An antibody against an archaeal nucleotidyltransferase domain

The target is a nucleotidyltransferase domain-containing protein from a Candidatus Woesearchaeota archaeon, possibly just one domain of it. The binding site is mostly helical, with flanking loops, and mixes hydrophobic side chains with many charged ones.

Target sequence: MKSLPKLGQEEYIKSSQDKETKRWSIGLNRNNPQIMQLKKIDNLRLIYESNLADYLEEKFAETTIILFGSYSRGEDIINSDIDIAIIGRKDKLIDLSSYENILERKININCYDSLKNINKHLKENLFNGILLAGGFEI

Starting antibody Fv: VH: EVQLVQSGAEVKKPGSSVKVSCKASGGSFSRVRINWVRQAPGQGLEWMGGILVIINRTNYAQKFQGRVTITADESTSTAYMELSSLRSEDTAVYFCARTDLWFGELKEIWGQGTMVTVSS VL: QSVLTQPPSASGTPGLRVTISCSGSSSNLDIFGGNWYQHLPGTAPKLLIHSKNKRPSGVPDRFSGSKSGTSASLAISGLQSEDEADYYCAALDSSLRVRVFGGGTKLTVL

Predicted complex (target, then binder):
């Protein structure tokens, strides 16, 4: 038999404001690690239910498409951007206005010709992301 | 076709709370965003907050943070907005608006509005 | 008052074109597509334009929207007497983490 803390659910979610940027952040309480995974699942559900994933696959055919950053990890705060990497193409402007309206978040498209030109830290971030389309050839 | 039907007009005393309901007739309720917007007499439209129903995620205007609570009940296809610590300046018509998440053609349906009058 | 600035009134001549402006900032209209609403007194608002220039089904094609930088514009061609209404621009705002409305423009058809 186990017990939860007597305090309210605020103990599972913390919020703060960064003094330098005036940004709000919400940190997940590490005493319940499933909260971040459930949030990651919810975020991925929204990417597909809004049709954003299919739209990206249509616009960037035959590329590798990765959801990365805090949104992909369930670590996002209320105004965090949605970060998308496109591997195998140069920059291409596409209309994201409807998706940003529905998701209430800015969507950043980051295009890279190949993984060879990506620094180690960014590459690690991409590999910890969620593959939406395509894949990596070994 | 989807319609939003809101609860009836209310008269409230200062310091009390009001809870307005917004029921969808027909259509899926789980793949929507519900926004709440009010209009005080002689004033423009003012966004109060909203809920992304599928993941139960709310967002509130700073002005109402701490006084407004927005919830949704998928089983009854009903959204709720509760505004506490009412003041006379909260006298307004309160609207709910439903935006479908599915891409293709963005559809937005508005409820008929609920008049809330705050007077002693 | 409002983060988005609209003229409080506008007027137009039947059959001609009228344009209603909306001025925003780098945190809203510069980044995001804006919406336009028609509001007839005693009714619910009606979405005319979403995502800067897209028209929902059932909205006549004489209504059009555009956005340039921090500004949005609603144009109504072939102006009709029933177009007399209040018009609101709206947008997401990244710094406020909210949706915002303009102050509204009362359109009179002369």
């Amino acid at each position: 038999m186990k017990s939860l803390p007597k305090l309210g659910q605020e103990e599972y979610i913390k919020s703060s404001q960064d003094k330098e940027t005036k940004r709000w952040s919400i940190g997940l309480n590490r005493n319940n690690p499933q909260i971040m995974q459930l949030k990651k699942i919810d975020n991925l559900r929204l990417i597909y239910e809004s049709n954003l994933a299919d739209y990206l696959e249509e616009k960037f055919a035959e590329t590798t498409i990765i959801l990365f950053g805090s949104y992909s990890r369930g670590e996002d705060i209320i105004n965090s951007d949605i970060d998308i990497a496109i591997i195998g193409r140069k920059d291409k402007l596409i209309d994201l206005s409807s998706y940003e309206n529905i998701l209430e978040r800015k969507i950043n498209i980051n295009c890279y010709d190949s993984l060879k030109n990506i620094n180690k830290h960014l590459k690690e971030n991409l590999f910890n992301g969620i593959l939406l389309a395509g894949g990596f050839e070994i | 076709e989807v319609q939003l039907v809101q609860s009836g007009a209310e008269v409230k005393k200062p310091g009390s709370s009001v809870k307005v309901s917004c029921k969808a007739s027909g259509g899926s309720f789980s793949r929507v965003r519900i926004n709440w917007v009010r209009q005080a007499p002689g004033q423009g439209l003012e966004w109060m907050g909203g809920i992304l129903v599928i993941i139960n995620r709310t967002n509130y205007a700073q002005k109402f943070q701490g006084r407004v609570t927005i919830t949704a009940d998928e089983s009854t296809s009903t959204a709720y907005m509760e505004l506490s610590s009412l003041r006379s300046e909260d006298t307004a018509v309160y609207f709910c608006a439903r935006t479908d998440l599915w891409f293709g053609e963005l559809k937005e349906i508005w409820g008929q509005g609920t008049m809330v009058t705050v007077s002693s | 008052q409002s983060v988005l600035t609209q003229p409080p009134s506008a007027s137009g001549t039947p059959g001609l074109r009228v344009t209603i402006s909306c001025s925003g900032s780098s945190s809203n209209l510069d980044i995001f597509g804006g919406n336009w609403y028609q509001h007839l007194p005693g009714t619910a608002p009606k979405l005319l334009i979403h995502s800067k220039n897209k028209r929902p089904s059932g909205v006549p094609d004489r209504f059009s929207g555009s956005k340039s930088g921090t500004s949005a514009s609603l144009a109504i061609s072939g102006l009709q007497s029933e177009d007399e209404a209040d018009y609101y621009c709206a947008a997401l705002d990244s710094s406020l983490r909210v949706r915002v409305f303009g102050g509204g423009t009362k359109l009179t058809v002369l």

Residues marked HC or LC belong to the antibody's heavy or light chain, numbered sequentially along each, and unmarked residues belong to the target. All structures and binding effects here are computed, not measured.

We begin with HC Phe103Tyr, in CDR-H3, where the phenylalanine rests against Ser98 and Tyr99. Predicted binding is about level, so the starting antibody remains the working design. The tyrosine meets Asn51, Tyr55 and Tyr99 and hydrogen-bonds to Glu58, apparently trading one adequate fit for another.

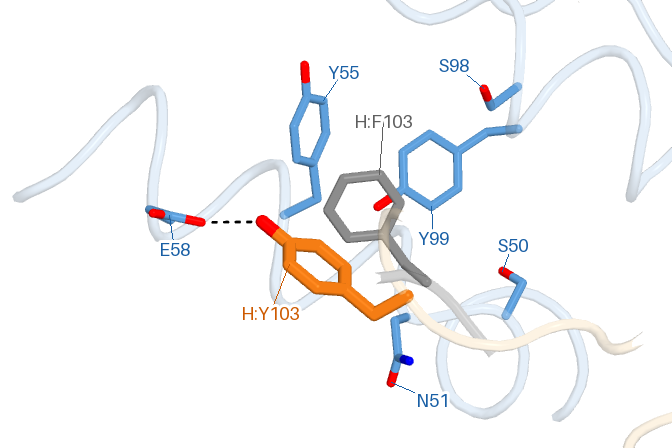
HC Phe103Tyr near Asn51, Tyr55, Glu58 and Tyr99, with the old side chain gray, the new one orange and target residues blue. Throughout, dashed lines are the polar contacts of just the one model drawn; some don't hold up in repeat predictions, and the text doesn't count them.

In CDR-H1, HC Arg31Glu replaces an arginine that forms a salt bridge with Glu49 and hydrogen-bonds to its backbone. This variant underperforms badly in silico and is dropped. No reliable binding mode emerges, plausibly because the new carboxylate repels Glu49.

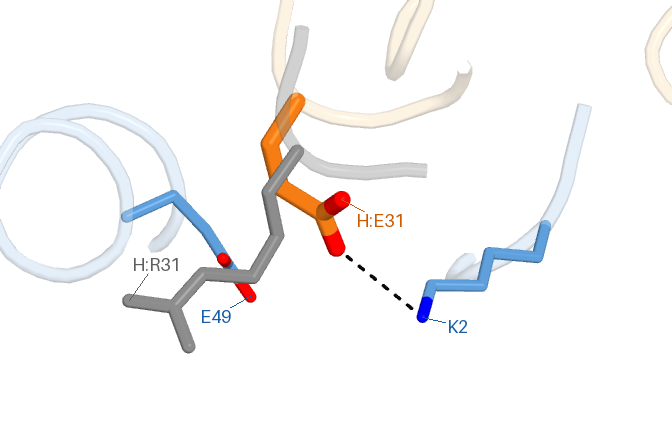
HC Arg31Glu with Lys2 and Glu49.

LC Leu92Arg changes a CDR-L3 leucine lying against Glu104. The result is a predicted loss, and the leucine stays. The arginine touches Glu104 without forming a salt bridge. LC Arg99 and HC Arg33 already pair with that glutamate, so another positive charge may be unwelcome.

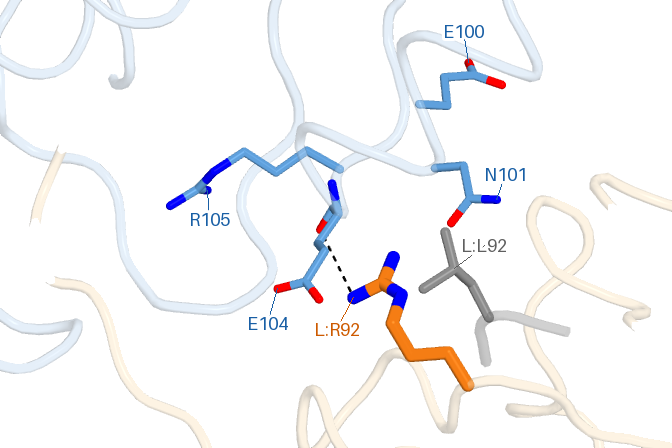
LC Leu92Arg among Glu100, Asn101, Glu104 and Arg105.

Next comes HC Ile55Thr, at a CDR-H2 position touching Asp42 and Leu46. It makes little difference in silico and is not adopted. Threonine keeps both neighbors, suggesting that a smaller branched side chain is enough here.

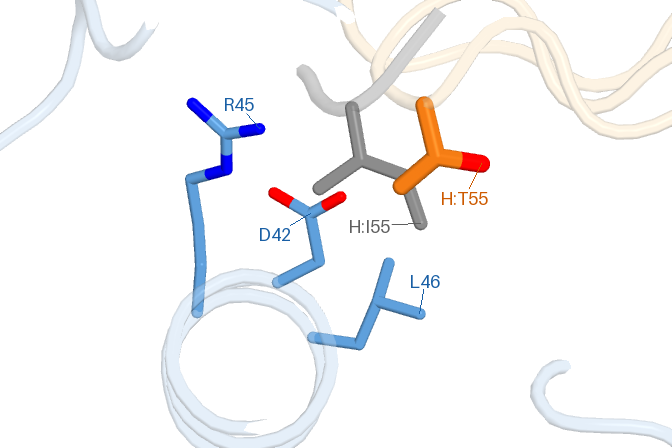
HC Ile55Thr beside Asp42, Arg45 and Leu46.

Back in CDR-L3, LC Ser94Arg lengthens a residue that only grazes Asn79. The variant outperforms the starting antibody in silico and becomes the working design. The arginine lies along Asn79, hydrogen-bonds to its backbone and forms a salt bridge with Asp81. Reaching a previously unengaged carboxylate probably explains the benefit.

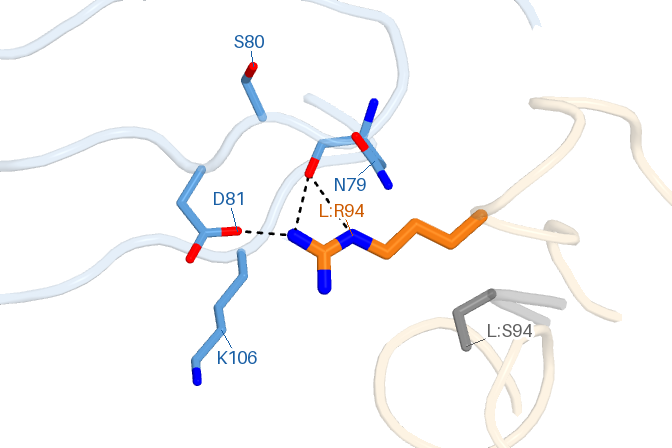
LC Ser94Arg with Asn79, Ser80, Asp81 and Lys106.

Now HC Arg57Leu is combined with LC Leu92Arg. In the working design, that CDR-H2 arginine touches Gln9 and the leucine touches Glu104. Together they bring a large predicted loss, and neither is kept. The complex has no dependable modelled arrangement. LC Leu92Arg was unfavorable alone, so we cannot assign the damage to the heavy-chain mutation.

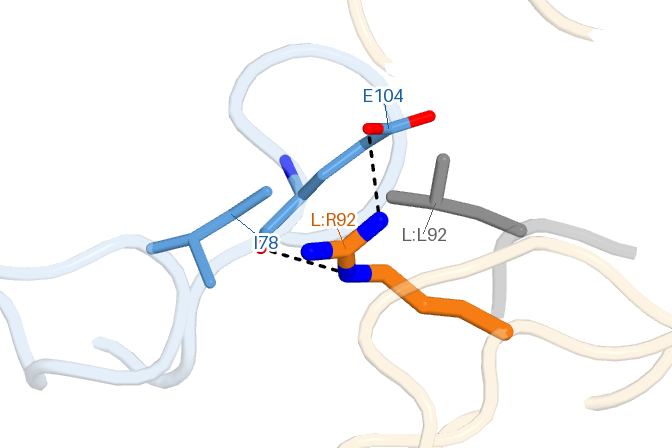
LC Leu92Arg with Ile78 and Glu104.

Another pair, HC Phe103His and LC Leu92Lys, replaces the ring against Ser98 and Tyr99 and the leucine against Glu104. This combination underperforms in silico and is set aside. The antibody shifts, and the histidine finds no stable partner, although the lysine touches Glu104 and hydrogen-bonds to its backbone. Lost aromatic packing, crowded positive charge or both could be responsible.

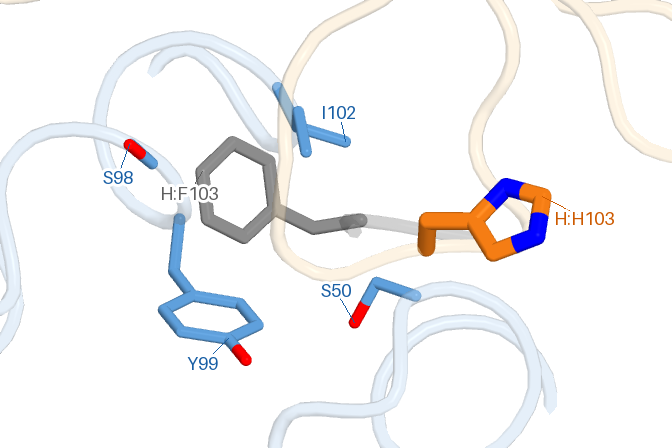
HC Phe103His near Ser50, Ser98, Tyr99 and Ile102.

LC Phe32Met removes a CDR-L1 ring that contacts Glu100, Glu104 and Arg105. Predicted binding hardly moves, and the phenylalanine is retained. The antibody repositions, leaving the methionine just brushing Ser97. The contacts do not explain why giving up the ring costs so little.

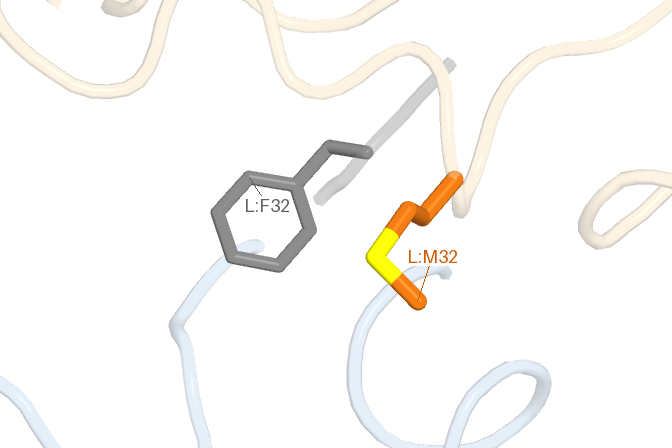
LC Phe32Met, with the old antibody overlaid on the new pose and no target residue close enough to draw.

With HC Arg31Ser we return to the arginine paired with Glu49. The variant holds even in silico, leaving the working design unchanged. Serine makes no lasting contact, but the pose adjusts, bringing HC Thr99 to Ile102 and HC Leu101 to Ser98. The salt bridge therefore seems dispensable, and the earlier glutamate probably suffered from its own negative charge.

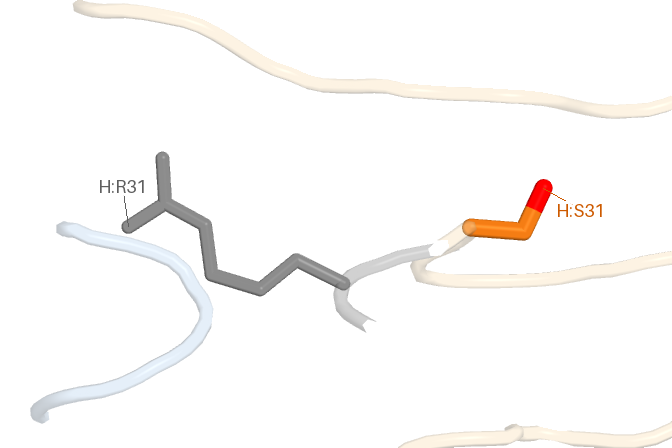
HC Arg31Ser, with the old antibody overlaid on the new pose and no target residue near enough to show.

HC Leu101Val shortens a CDR-H3 side chain that leans on Ile102. Here we see a large predicted gain, and this becomes the working design. The antibody settles differently, with valine against Ser98, Tyr99 and Ile102. HC Asn59 now hydrogen-bonds to Glu104, and the backbone of HC Phe103 to Asn51, while HC Arg31 leaves Glu49. The compact side chain likely lets the loop seat more closely, so removing a carbon can add contact.

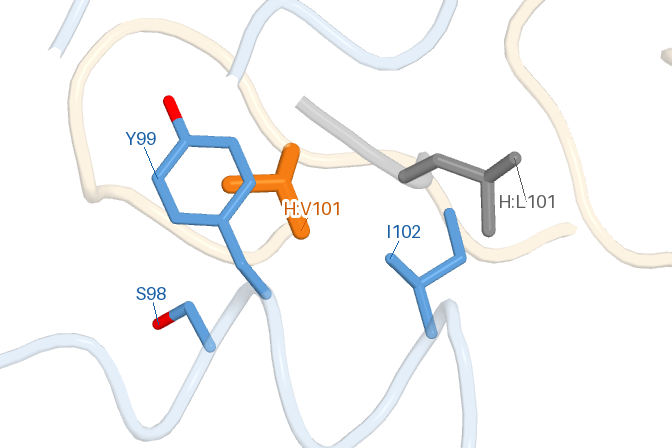
HC Leu101Val with Ser98, Tyr99 and Ile102, the old antibody overlaid on the new pose.

The following variant joins HC Leu52Phe, at a CDR-H2 position touching Leu46, with LC Ser95Asn, at a CDR-L3 position skimming Ile78. It outperforms the working design in silico, and both mutations carry forward. The phenylalanine spans Leu46, Glu49, Ser50 and Ile102, while the asparagine only lightly meets Ile78 and Asn79. HC Arg57 also regains a hydrogen bond to Asn43. The ring's wider coverage is a plausible cause, but neither mutation is tested alone.

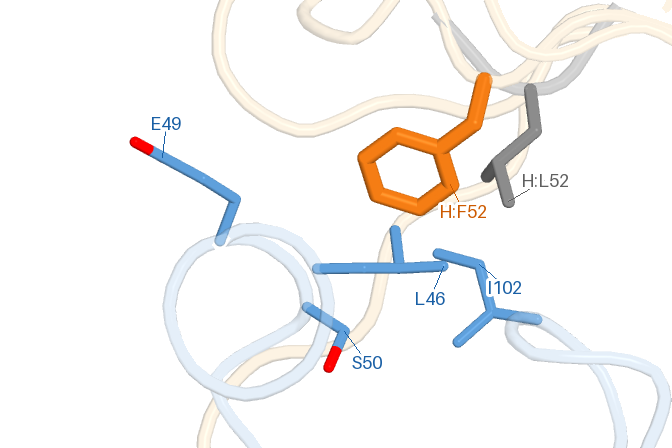
HC Leu52Phe among Leu46, Glu49, Ser50 and Ile102.

HC Ser30Phe puts a ring in CDR-H1 where serine has no consistent target contact. There is no clear predicted change, so it is left out. The ring scarcely reaches Glu49, and HC Phe52 exchanges Glu49 and Ser50 for Leu103. Bulk at this edge seems to find little to cover.

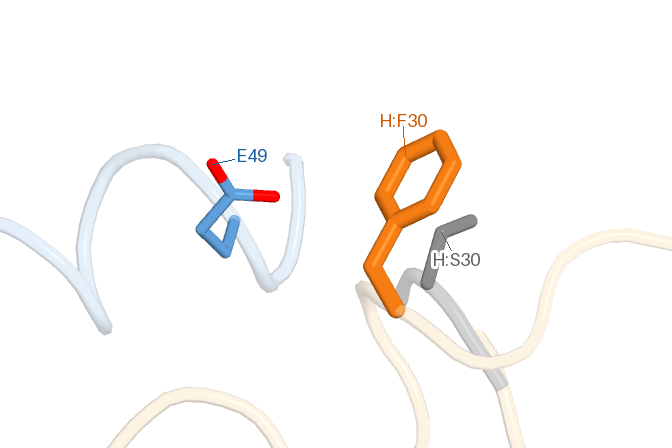
HC Ser30Phe with Glu49.

HC Arg57Asp reverses the charge of the residue hydrogen-bonded to Asn43. A steep predicted loss follows, and the arginine stays. Aspartate holds no persistent contact, probably being too short to replace the bond and possibly repelled by Asp42. The earlier leucine could not supply that bond either.

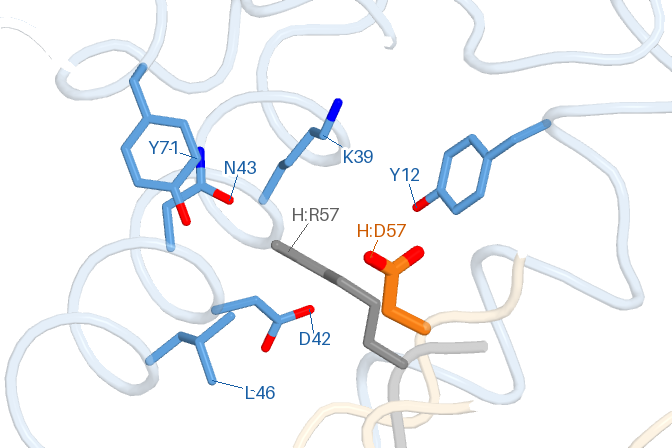
HC Arg57Asp near Lys39, Asp42, Asn43 and Leu46.

LC Leu92Ile reshapes the side chain against Glu104. The two designs are comparable in silico, and leucine is kept. Isoleucine touches both Asn101 and Glu104. Considering the arginine and lysine variants, this position appears to prefer an uncharged aliphatic residue, with some freedom of shape.

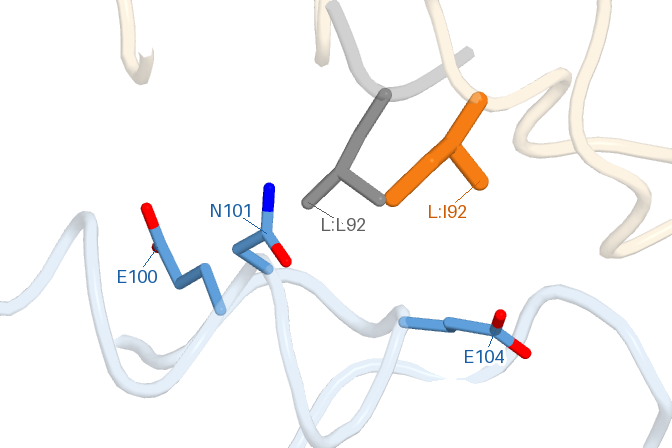
LC Leu92Ile beside Glu100, Asn101 and Glu104.

The best design overall carries HC Leu52Phe, HC Leu101Val, LC Ser94Arg and LC Ser95Asn. It far outperforms the start in silico, and its interface is predicted with confidence.

Final sequence: VH: EVQLVQSGAEVKKPGSSVKVSCKASGGSFSRVRINWVRQAPGQGLEWMGGIFVIINRTNYAQKFQGRVTITADESTSTAYMELSSLRSEDTAVYFCARTDVWFGELKEIWGQGTMVTVSS VL: QSVLTQPPSASGTPGLRVTISCSGSSSNLDIFGGNWYQHLPGTAPKLLIHSKNKRPSGVPDRFSGSKSGTSASLAISGLQSEDEADYYCAALDRNLRVRVFGGGTKLTVL

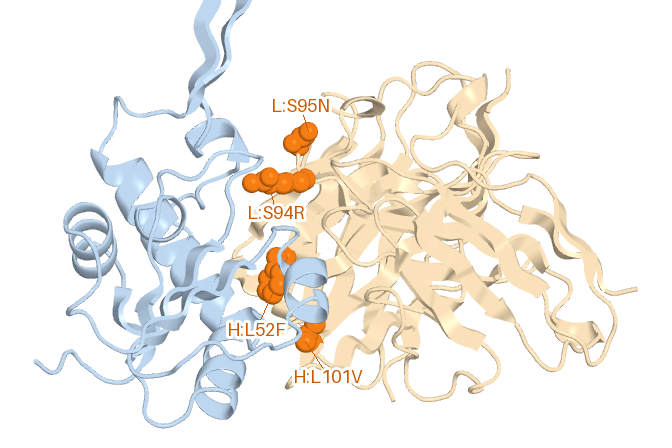
The final complex, with the target pale blue, the antibody pale orange and side chains that differ from the start as orange spheres.

So what does this target want? At the center, the predictions favor a compact hydrophobic residue at HC 101, against Ser98, Tyr99 and Ile102, and phenylalanine or tyrosine at HC 103. The best design also bridges Leu46 and Ile102 with a ring at HC 52, though its benefit is seen only alongside LC Ser95Asn.

Around that center, the predictions favor arginine at LC 94 to reach Asp81, and at HC 57 near Asn43. HC Arg33 and LC Arg99 pair with Glu104, and LC Lys54 with Asp95, but these residues are never varied. The predictions argue against acids at HC 31 and HC 57, and against added positive charge at LC 92, where leucine or isoleucine suits the already well-attended Glu104.